# Reading side-chain swaps in a minibinder for a molluscan BTB protein

The target is a BTB domain-containing protein from Mollusca, possibly a single domain of it.

Target sequence: MSELHKIRDGRIKLDIGGHQFTTSLTSLTRDPASMLSAMFSGRHDLKTEADGSYFIDRDGTHFRYILNYLRDGMIKEGTLPLNDNLWRELLTEAEYYQLNDLTEYLSSLLYSKSTPEGDTFV

Starting minibinder: MSDEEIKEIIRAELREKGDRYSQFSSEERIDAILKYVRKYADGEKSLKEAVQSYAKKFGLEEALLRLIDIFFYLKFVIRQ

A model of the two together, with the target as the first chain:
Amino acid sequence: MSELHKIRDGRIKLDIGGHQFTTSLTSLTRDPASMLSAMFSGRHDLKTEADGSYFIDRDGTHFRYILNYLRDGMIKEGTLPLNDNLWRELLTEAEYYQLNDLTEYLSSLLYSKSTPEGDTFV
Amino acid sequence: MSDEEIKEIIRAELREKGDRYSQFSSEERIDAILKYVRKYADGEKSLKEAVQSYAKKFGLEEALLRLIDIFFYLKFVIRQ
Repeated sequence: MSELHKIRDGRIKLDIGGHQFTTSLTSLTRDPASMLSAMFSGRHDLKTEADGSYFIDRDGTHFRYILNYLRDGMIKEGTLPLNDNLWRELLTEAEYYQLNDLTEYLSSLLYSKSTPEGDTFV
Repeated sequence: MSDEEIKEIIRAELREKGDRYSQFSSEERIDAILKYVRKYADGEKSLKEAVQSYAKKFGLEEALLRLIDIFFYLKFVIRQ
């Protein structure tokens, strides 16, 4: 039975650095330019772990924000804490997954917090 | 989707978000939101550049975080 048949049953299990997530192919491939879309769109050689999950060797501590962004297509107001360190960590992960719009969003937040009015931009 | 249809969506979003967003609710400010969000969506300006241009035009630099959120969301609305 092919991996595509399992995906059509609607659930994909991810293991992100030991953190478990369950989601849909639709969510994972919402950004066609992303690493996740590439992984799950052309996954002829993609292998599961013994428990049926797909392992990604990244820090999964804050992956729920990445996943919710993909589920919603945006960052819903009030769901991302006002926390520069969190934003920096998420920026690193957004860059890794090639989530260009999210990367631009997080970069803009960090720039607006770190630059007084009238400073150089670029 | 027409400019007026998009502006109705902007009005509804600002109304739903409440008092923290009331300073963007004038028709002049809504017209400008659409103008700058289109420049962002078309790739002419980055998100940061579009938000900064809007904030500078209206003296709203204190509201950059809220503007970033609105502009980011509206890019997806325009792209539907």

No experiment stands behind the structures or binding outcomes here; all are computed predictions.

## 1. K48->L

Q: Up, down or flat: where does predicted binding go after K48->L in the binder?

A: Up, by a lot. On the binder's third helix, lysine touches the target's Y111, while leucine reaches S108 as well. An uncharged, greasy side chain probably suits this helical surface better. Elsewhere in the binder, F76 meets target M74, R79 gains a salt bridge to target D101, and Y21 loses its hydrogen bond to target E77. This variant becomes the template, the leading design on which new swaps are made and judged.

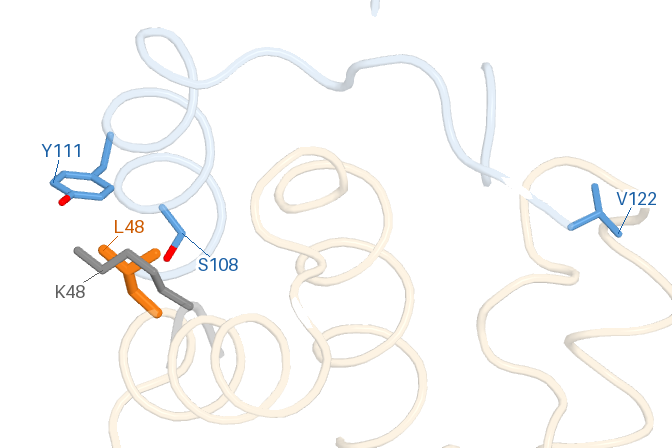
K48->L beside the target's S108, Y111 and V122, with the old side chain gray, the new one orange and target residues blue. Throughout, dashed lines are the polar contacts of just the one model drawn; the text counts only contacts that most of the models share.

## 2. Y73->N

Q: Is complex formation predicted to be favoured or disfavoured by Y73->N?

A: Neither; it is about the same. On the binder's fourth helix, tyrosine rests against the target's M74, whereas asparagine hydrogen-bonds to the backbone of target I75. The polar contact may make up for the lost packing. The template stays.

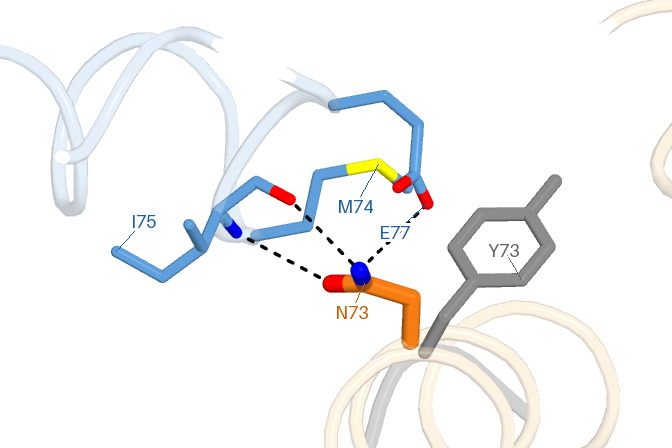
Y73->N with the target's M74, I75 and E77.

## 3. Q23->K + L47->I

Q: Before I order Q23->K + L47->I, tell me: is it expected to help or hurt binding?

A: Predicted binding suffers badly. Binder loop position 23 makes no lasting contact either way. On the third helix, L47 lies against the target's E104, Y105 and S108, and has a backbone hydrogen bond with E104. Isoleucine loses that bond and S108. Its branch near the backbone may fit poorly, though the swaps are not tested apart. Neither is kept.

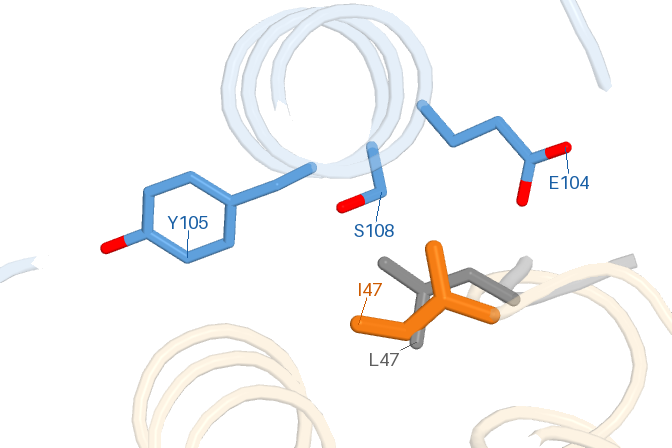
L47->I with the target's E104, Y105 and S108.

## 4. L47->M + A63->T

Q: Suppose I introduce L47->M + A63->T. What happens to predicted binding?

A: It decreases. Methionine keeps leucine's hydrogen bond and packing partners, and binder loop position 63 has no steady hold on the target before or after. The contacts do not explain the drop, and the pair is set aside.

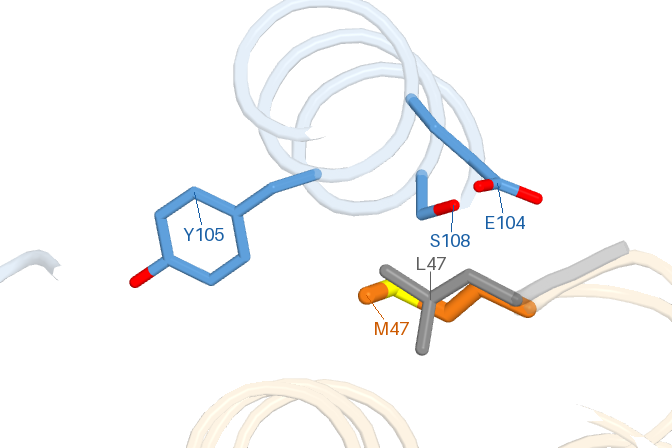
L47->M with the target's E104, Y105 and S108.

## 5. R79->Y

Q: Is R79->Y computed to be favourable or unfavourable for binding?

A: Strongly unfavourable. Near the end of the binder's fourth helix, R79 forms a salt bridge with the target's D101. Tyrosine has no positive charge to offer and finds no steady partner, which likely accounts for the loss. Arginine stays.

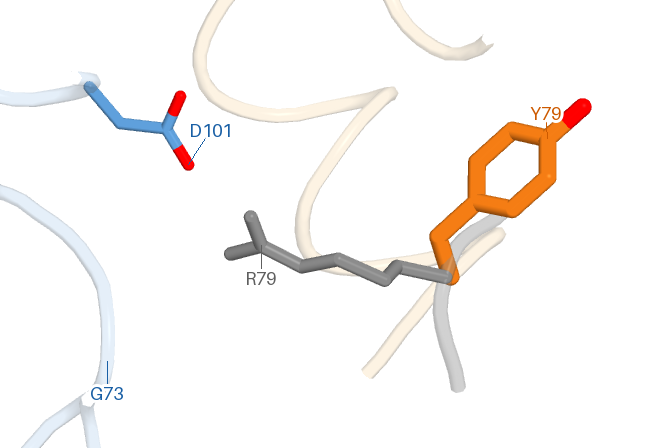
R79->Y with the target's G73 and D101.

## 6. I68->L

Q: Would you call the I68->L variant a predicted gain or loss for binding?

A: Seemingly a large loss. I68, on the binder's fourth helix, nestles against the target's Y105, S108 and L109. Leucine has the same atoms but branches farther out, and it misses Y105. Shape appears to matter here beyond greasiness, and the template keeps isoleucine.

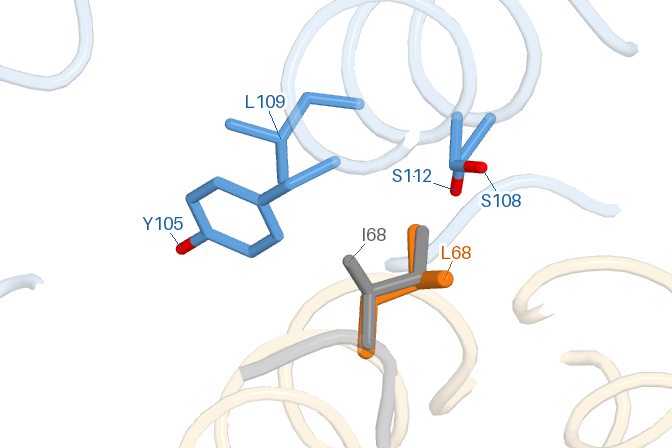
I68->L with the target's Y105, S108, L109 and S112.

## 7. F76->I

Q: Up, down or flat: what is the prediction for binding after F76->I?

A: Down. The ring of F76, on the binder's fourth helix, covers G73 and M74 in a target loop. Isoleucine touches only M74. A broad, flat ring is probably better at lying against glycine's exposed backbone, and phenylalanine remains.

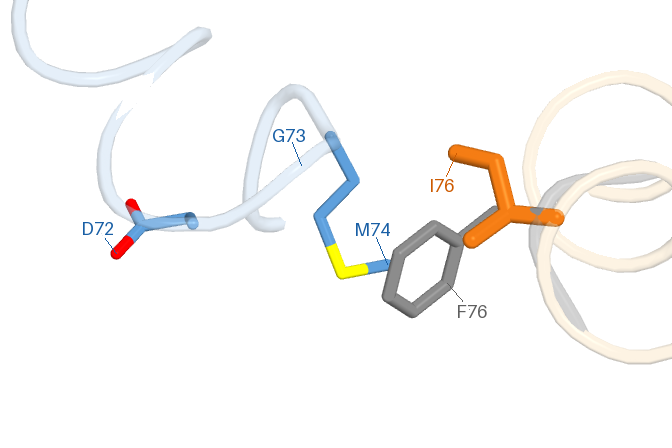
F76->I with the target's D72, G73 and M74.

## 8. R20->A + F72->A

Q: Does R20->A + F72->A favour or disfavour the modelled complex?

A: It disfavours it heavily. In the template, the binder's loop residue R20 pairs with target E77, and its fourth-helix F72 sits among target Y69, I75, D101 and Y105. With a charge and a large ring removed together, the binder cannot be placed reliably. Either loss could be responsible, and neither swap is kept.

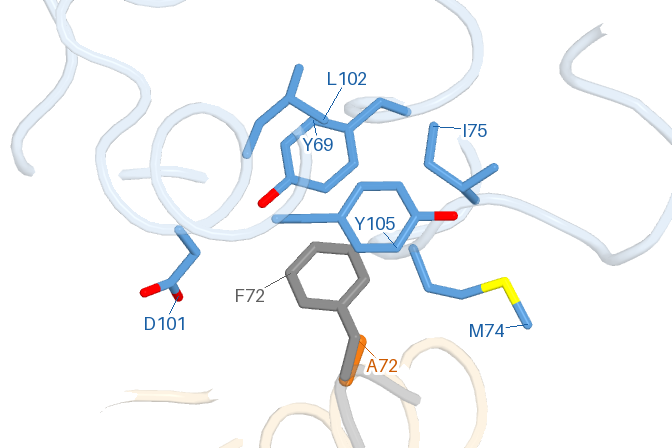
F72->A, with the variant laid onto the earlier design's pose, among the target's Y69, M74, I75, D101, L102 and Y105.

## 9. A63->R + I68->W

Q: Before A63->R + I68->W goes on the order sheet, is it predicted to help or hurt binding?

A: It is essentially neutral, but the binder docks differently. W68 abandons isoleucine's partners for the target's M35, M39, Y96 and Q98, and hydrogen-bonds to the Y96 backbone. Binder position 63, previously free, now touches target K47. Tryptophan may be too bulky for the original spot, so the tie is no evidence that it fits there. The template stays.

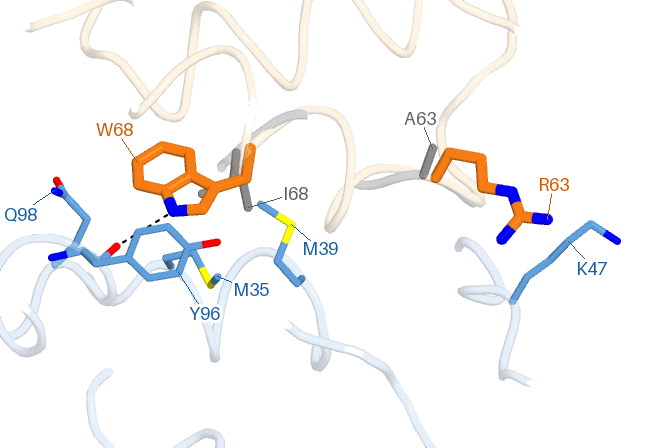
I68->W and A63->R, with the old binder laid onto the new pose, near the target's M35, M39, K47, Y96 and Q98.

## 10. S46->H

Q: If I introduce S46->H, what is expected to happen to binding?

A: It falls sharply in the prediction. S46, in the loop before the binder's third helix, only grazes the target's E104, yet with histidine no dependable pose emerges. So light a contact does not explain this. The ring might crowd the interface, or serine might be needed to cap the helix. Serine stays.

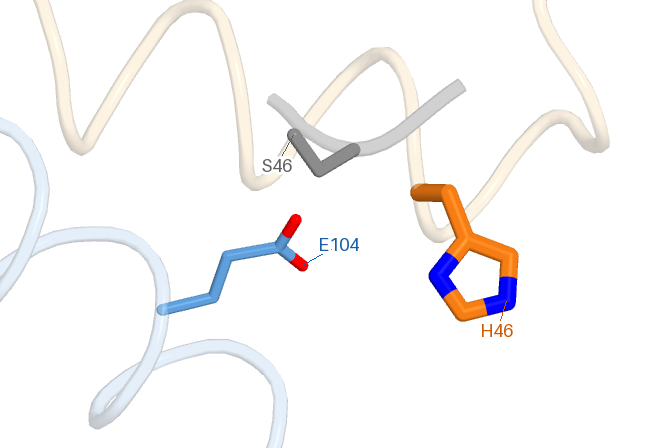
S46->H, with the variant laid onto the earlier design's pose, beside the target's E104.

## 11. E62->D + I68->L

Q: Is E62->D + I68->L favourable or unfavourable for predicted binding?

A: Unfavourable. Either acid at binder loop position 62 just brushes the target's E117 and G118. L68 again misses target Y105, and the binder's D69 loses its hydrogen bond to that tyrosine, while its F72 gains target L102. The drop is milder than with I68->L alone, for no clear reason in the contacts. The pair is discarded.

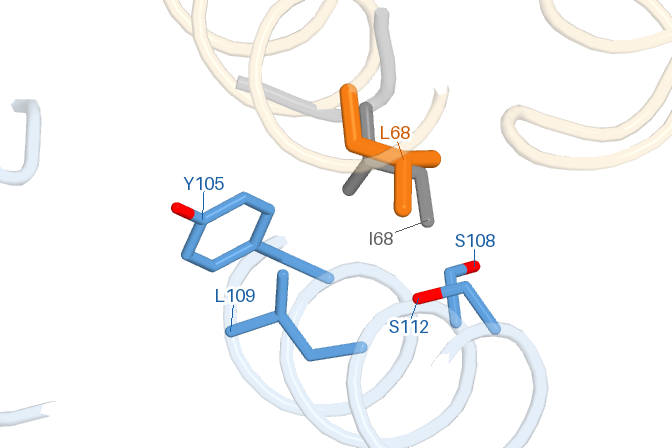
I68->L with the target's Y105, S108, L109 and S112.

## 12. R20->A + L47->M

Q: In your view, is the R20->A + L47->M variant a gain or a loss for modelled binding?

A: Seemingly a heavy loss. Alanine gives up the salt bridge to the target's E77, and the pose shifts. Methionine now lacks the backbone hydrogen bond to target E104, and both it and the binder's L48 slip off target S108. Since methionine holds its contacts in variant 4, losing R20 may contribute, but neither swap is isolated. The template is unchanged.

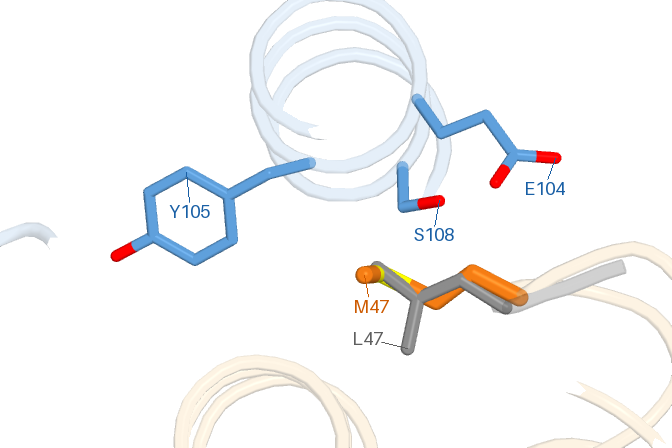
L47->M with the target's E104, Y105 and S108.

## 13. K17->R + D69->N

Q: Up, down or flat: how does computed binding move after K17->R + D69->N?

A: Up. On the binder's first helix, arginine keeps lysine's salt bridge to the target's E77 and also lies against that residue. On the fourth, asparagine keeps aspartate's hydrogen bond to target Y105 and adds contact with target V122. The pose shifts somewhat. Shedding a negative charge may suit this acidic site, though the credit cannot be divided. This variant becomes the template.

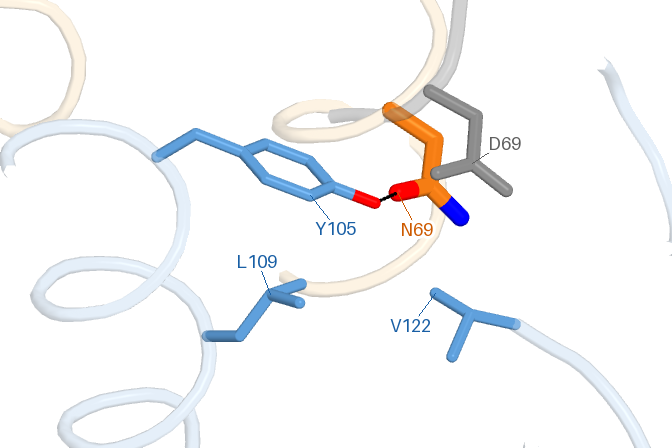
D69->N with the target's Y105, L109 and V122.

## 14. L47->H + F76->L

Q: Is the predicted complex favoured or disfavoured by L47->H + F76->L?

A: Disfavoured. Histidine keeps leucine's contacts and even adds a hydrogen bond to the target's S108. L76 holds target M74 but trades G73 for D101, and the binder's F72 loses target I75. The lost G73 contact echoes variant 7, although partly burying a polar ring at 47 could also be costly. Neither swap is kept.

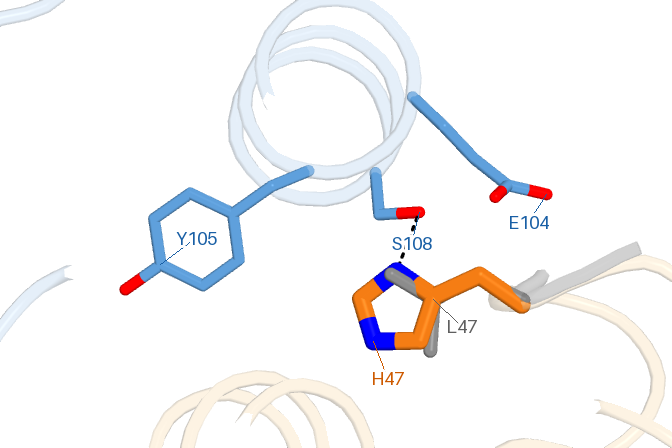
L47->H with the target's E104, Y105 and S108.

## 15. L65->V + Y73->N

Q: Before I order L65->V + Y73->N, does the prediction say it helps or hurts binding?

A: Neither; it is roughly neutral. On the binder's fourth helix, valine keeps leucine's contact with target V122 and adds L109. N73 still touches target M74, and both it and the binder's N69 hydrogen-bond to the target's I75 backbone. However, binder R17 loses its salt bridge, and binder F76 trades target G73 for D101. Gains and losses may cancel, and the template stays.

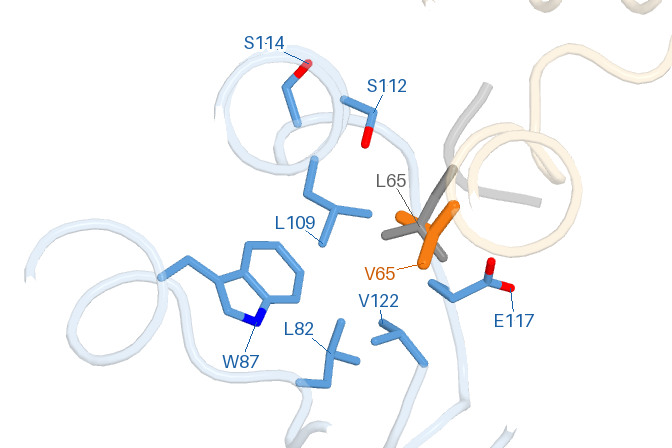
L65->V with the target's L82, W87, L109, S112, S114, E117 and V122.

## 16. I68->K + F72->Y

Q: Say I introduce I68->K + F72->Y. What becomes of predicted binding?

A: It decreases steeply, and no trustworthy pose remains. In the template, these binder residues both press on the target's Y105. Lysine would bring a charge to the largely greasy patch by target L109, and tyrosine would push a hydroxyl in among phenylalanine's close neighbours. Either could be the cause, and both are dropped.

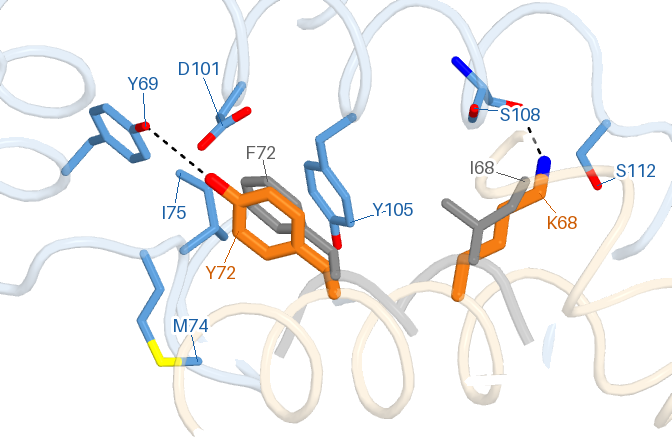
F72->Y and I68->K with the target's Y69, M74, I75, D101, Y105, S108 and S112.

## 17. L47->G + L48->I

Q: Does L47->G + L48->I look favourable or unfavourable for binding in the model?

A: Very unfavourable. Glycine keeps the backbone hydrogen bond to the target's E104 but loses all of leucine's packing, and it may loosen the helix. I48 still touches target S108 and Y111. New contacts from the binder's Y21, Y40 and L65 do not make up the deficit. Glycine is the likelier cause, though it is not tested alone, and both leucines stay.

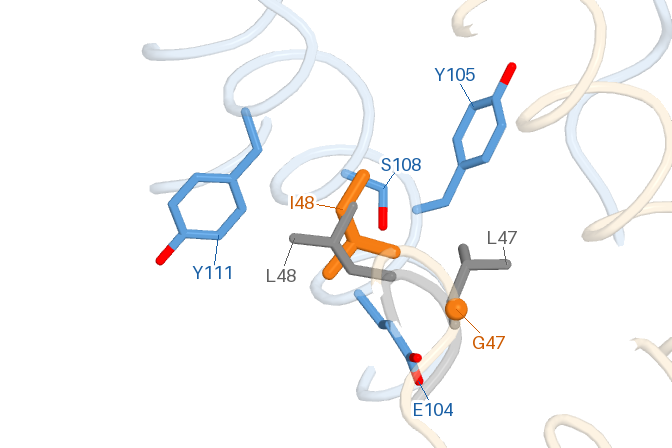
L47->G and L48->I with the target's E104, Y105, S108 and Y111.

## 18. E16->K

Q: Would you judge the E16->K variant a gain or a loss for predicted binding?

A: Seemingly neither; a wash. Glutamate on the binder's first helix has no stable partner, and lysine only skims the target's E77. The opposite charges probably meet too loosely to matter. The template stays.

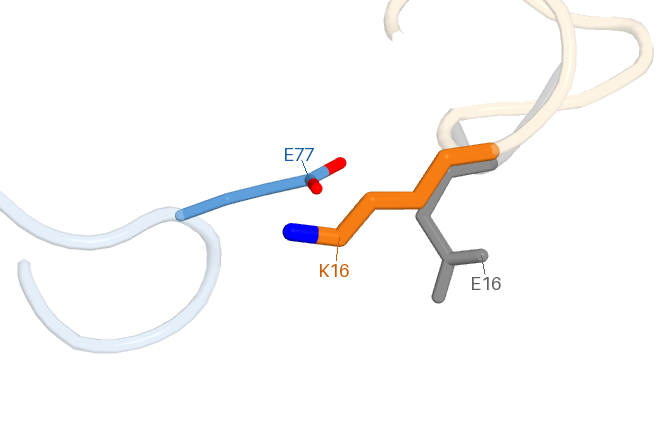
E16->K with the target's E77.

## What the predictions favour

The best design is variant 13, which carries K17->R + K48->L + D69->N. It has a confidently modelled interface and is predicted to bind far better than the starting design.

Final minibinder: MSDEEIKEIIRAELRERGDRYSQFSSEERIDAILKYVRKYADGEKSLLEAVQSYAKKFGLEEALLRLINIFFYLKFVIRQ

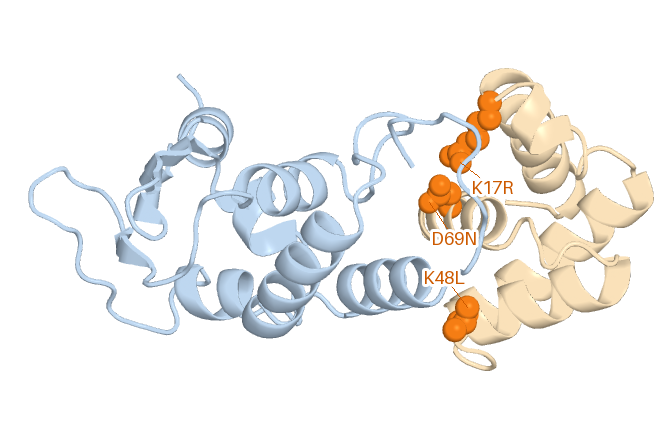
The whole final complex, with the target pale blue, the binder pale orange and side chains that differ from the start as orange spheres.

The predictions favour well-fitted hydrophobic side chains along the target helix that bears E104, Y105, S108, L109 and Y111. The binder supplies L47, L48 and I68, with F72 reaching between Y105 and the target's Y69 and I75. Leucine at 48 and isoleucine at 68 are each supported by a single swap, while the case for L47 and F72 rests on paired swaps. Nearby, the favoured choices are a flat ring at binder position 76, over target G73 and M74, and a small serine at 46. Binder positions 16, 65 and 73 appear more forgiving.

Around this core, the models favour positive or neutral polar groups facing the target's acids. In the final design, binder R17 pairs with target E77, R20 with D119, R66 with E117 and D119, and K75 with D101, while the neutral N69 hydrogen-bonds to target Y105. Binder R79 seems worth keeping too, although its bridge to D101 is absent from the final model.

The predictions argue against stripping R20 or R79 of their charge, enlarging S46, or replacing L47, I68, F72 or F76 on the strength of chemical resemblance. At this site, even isoleucine to leucine can bring a large predicted loss.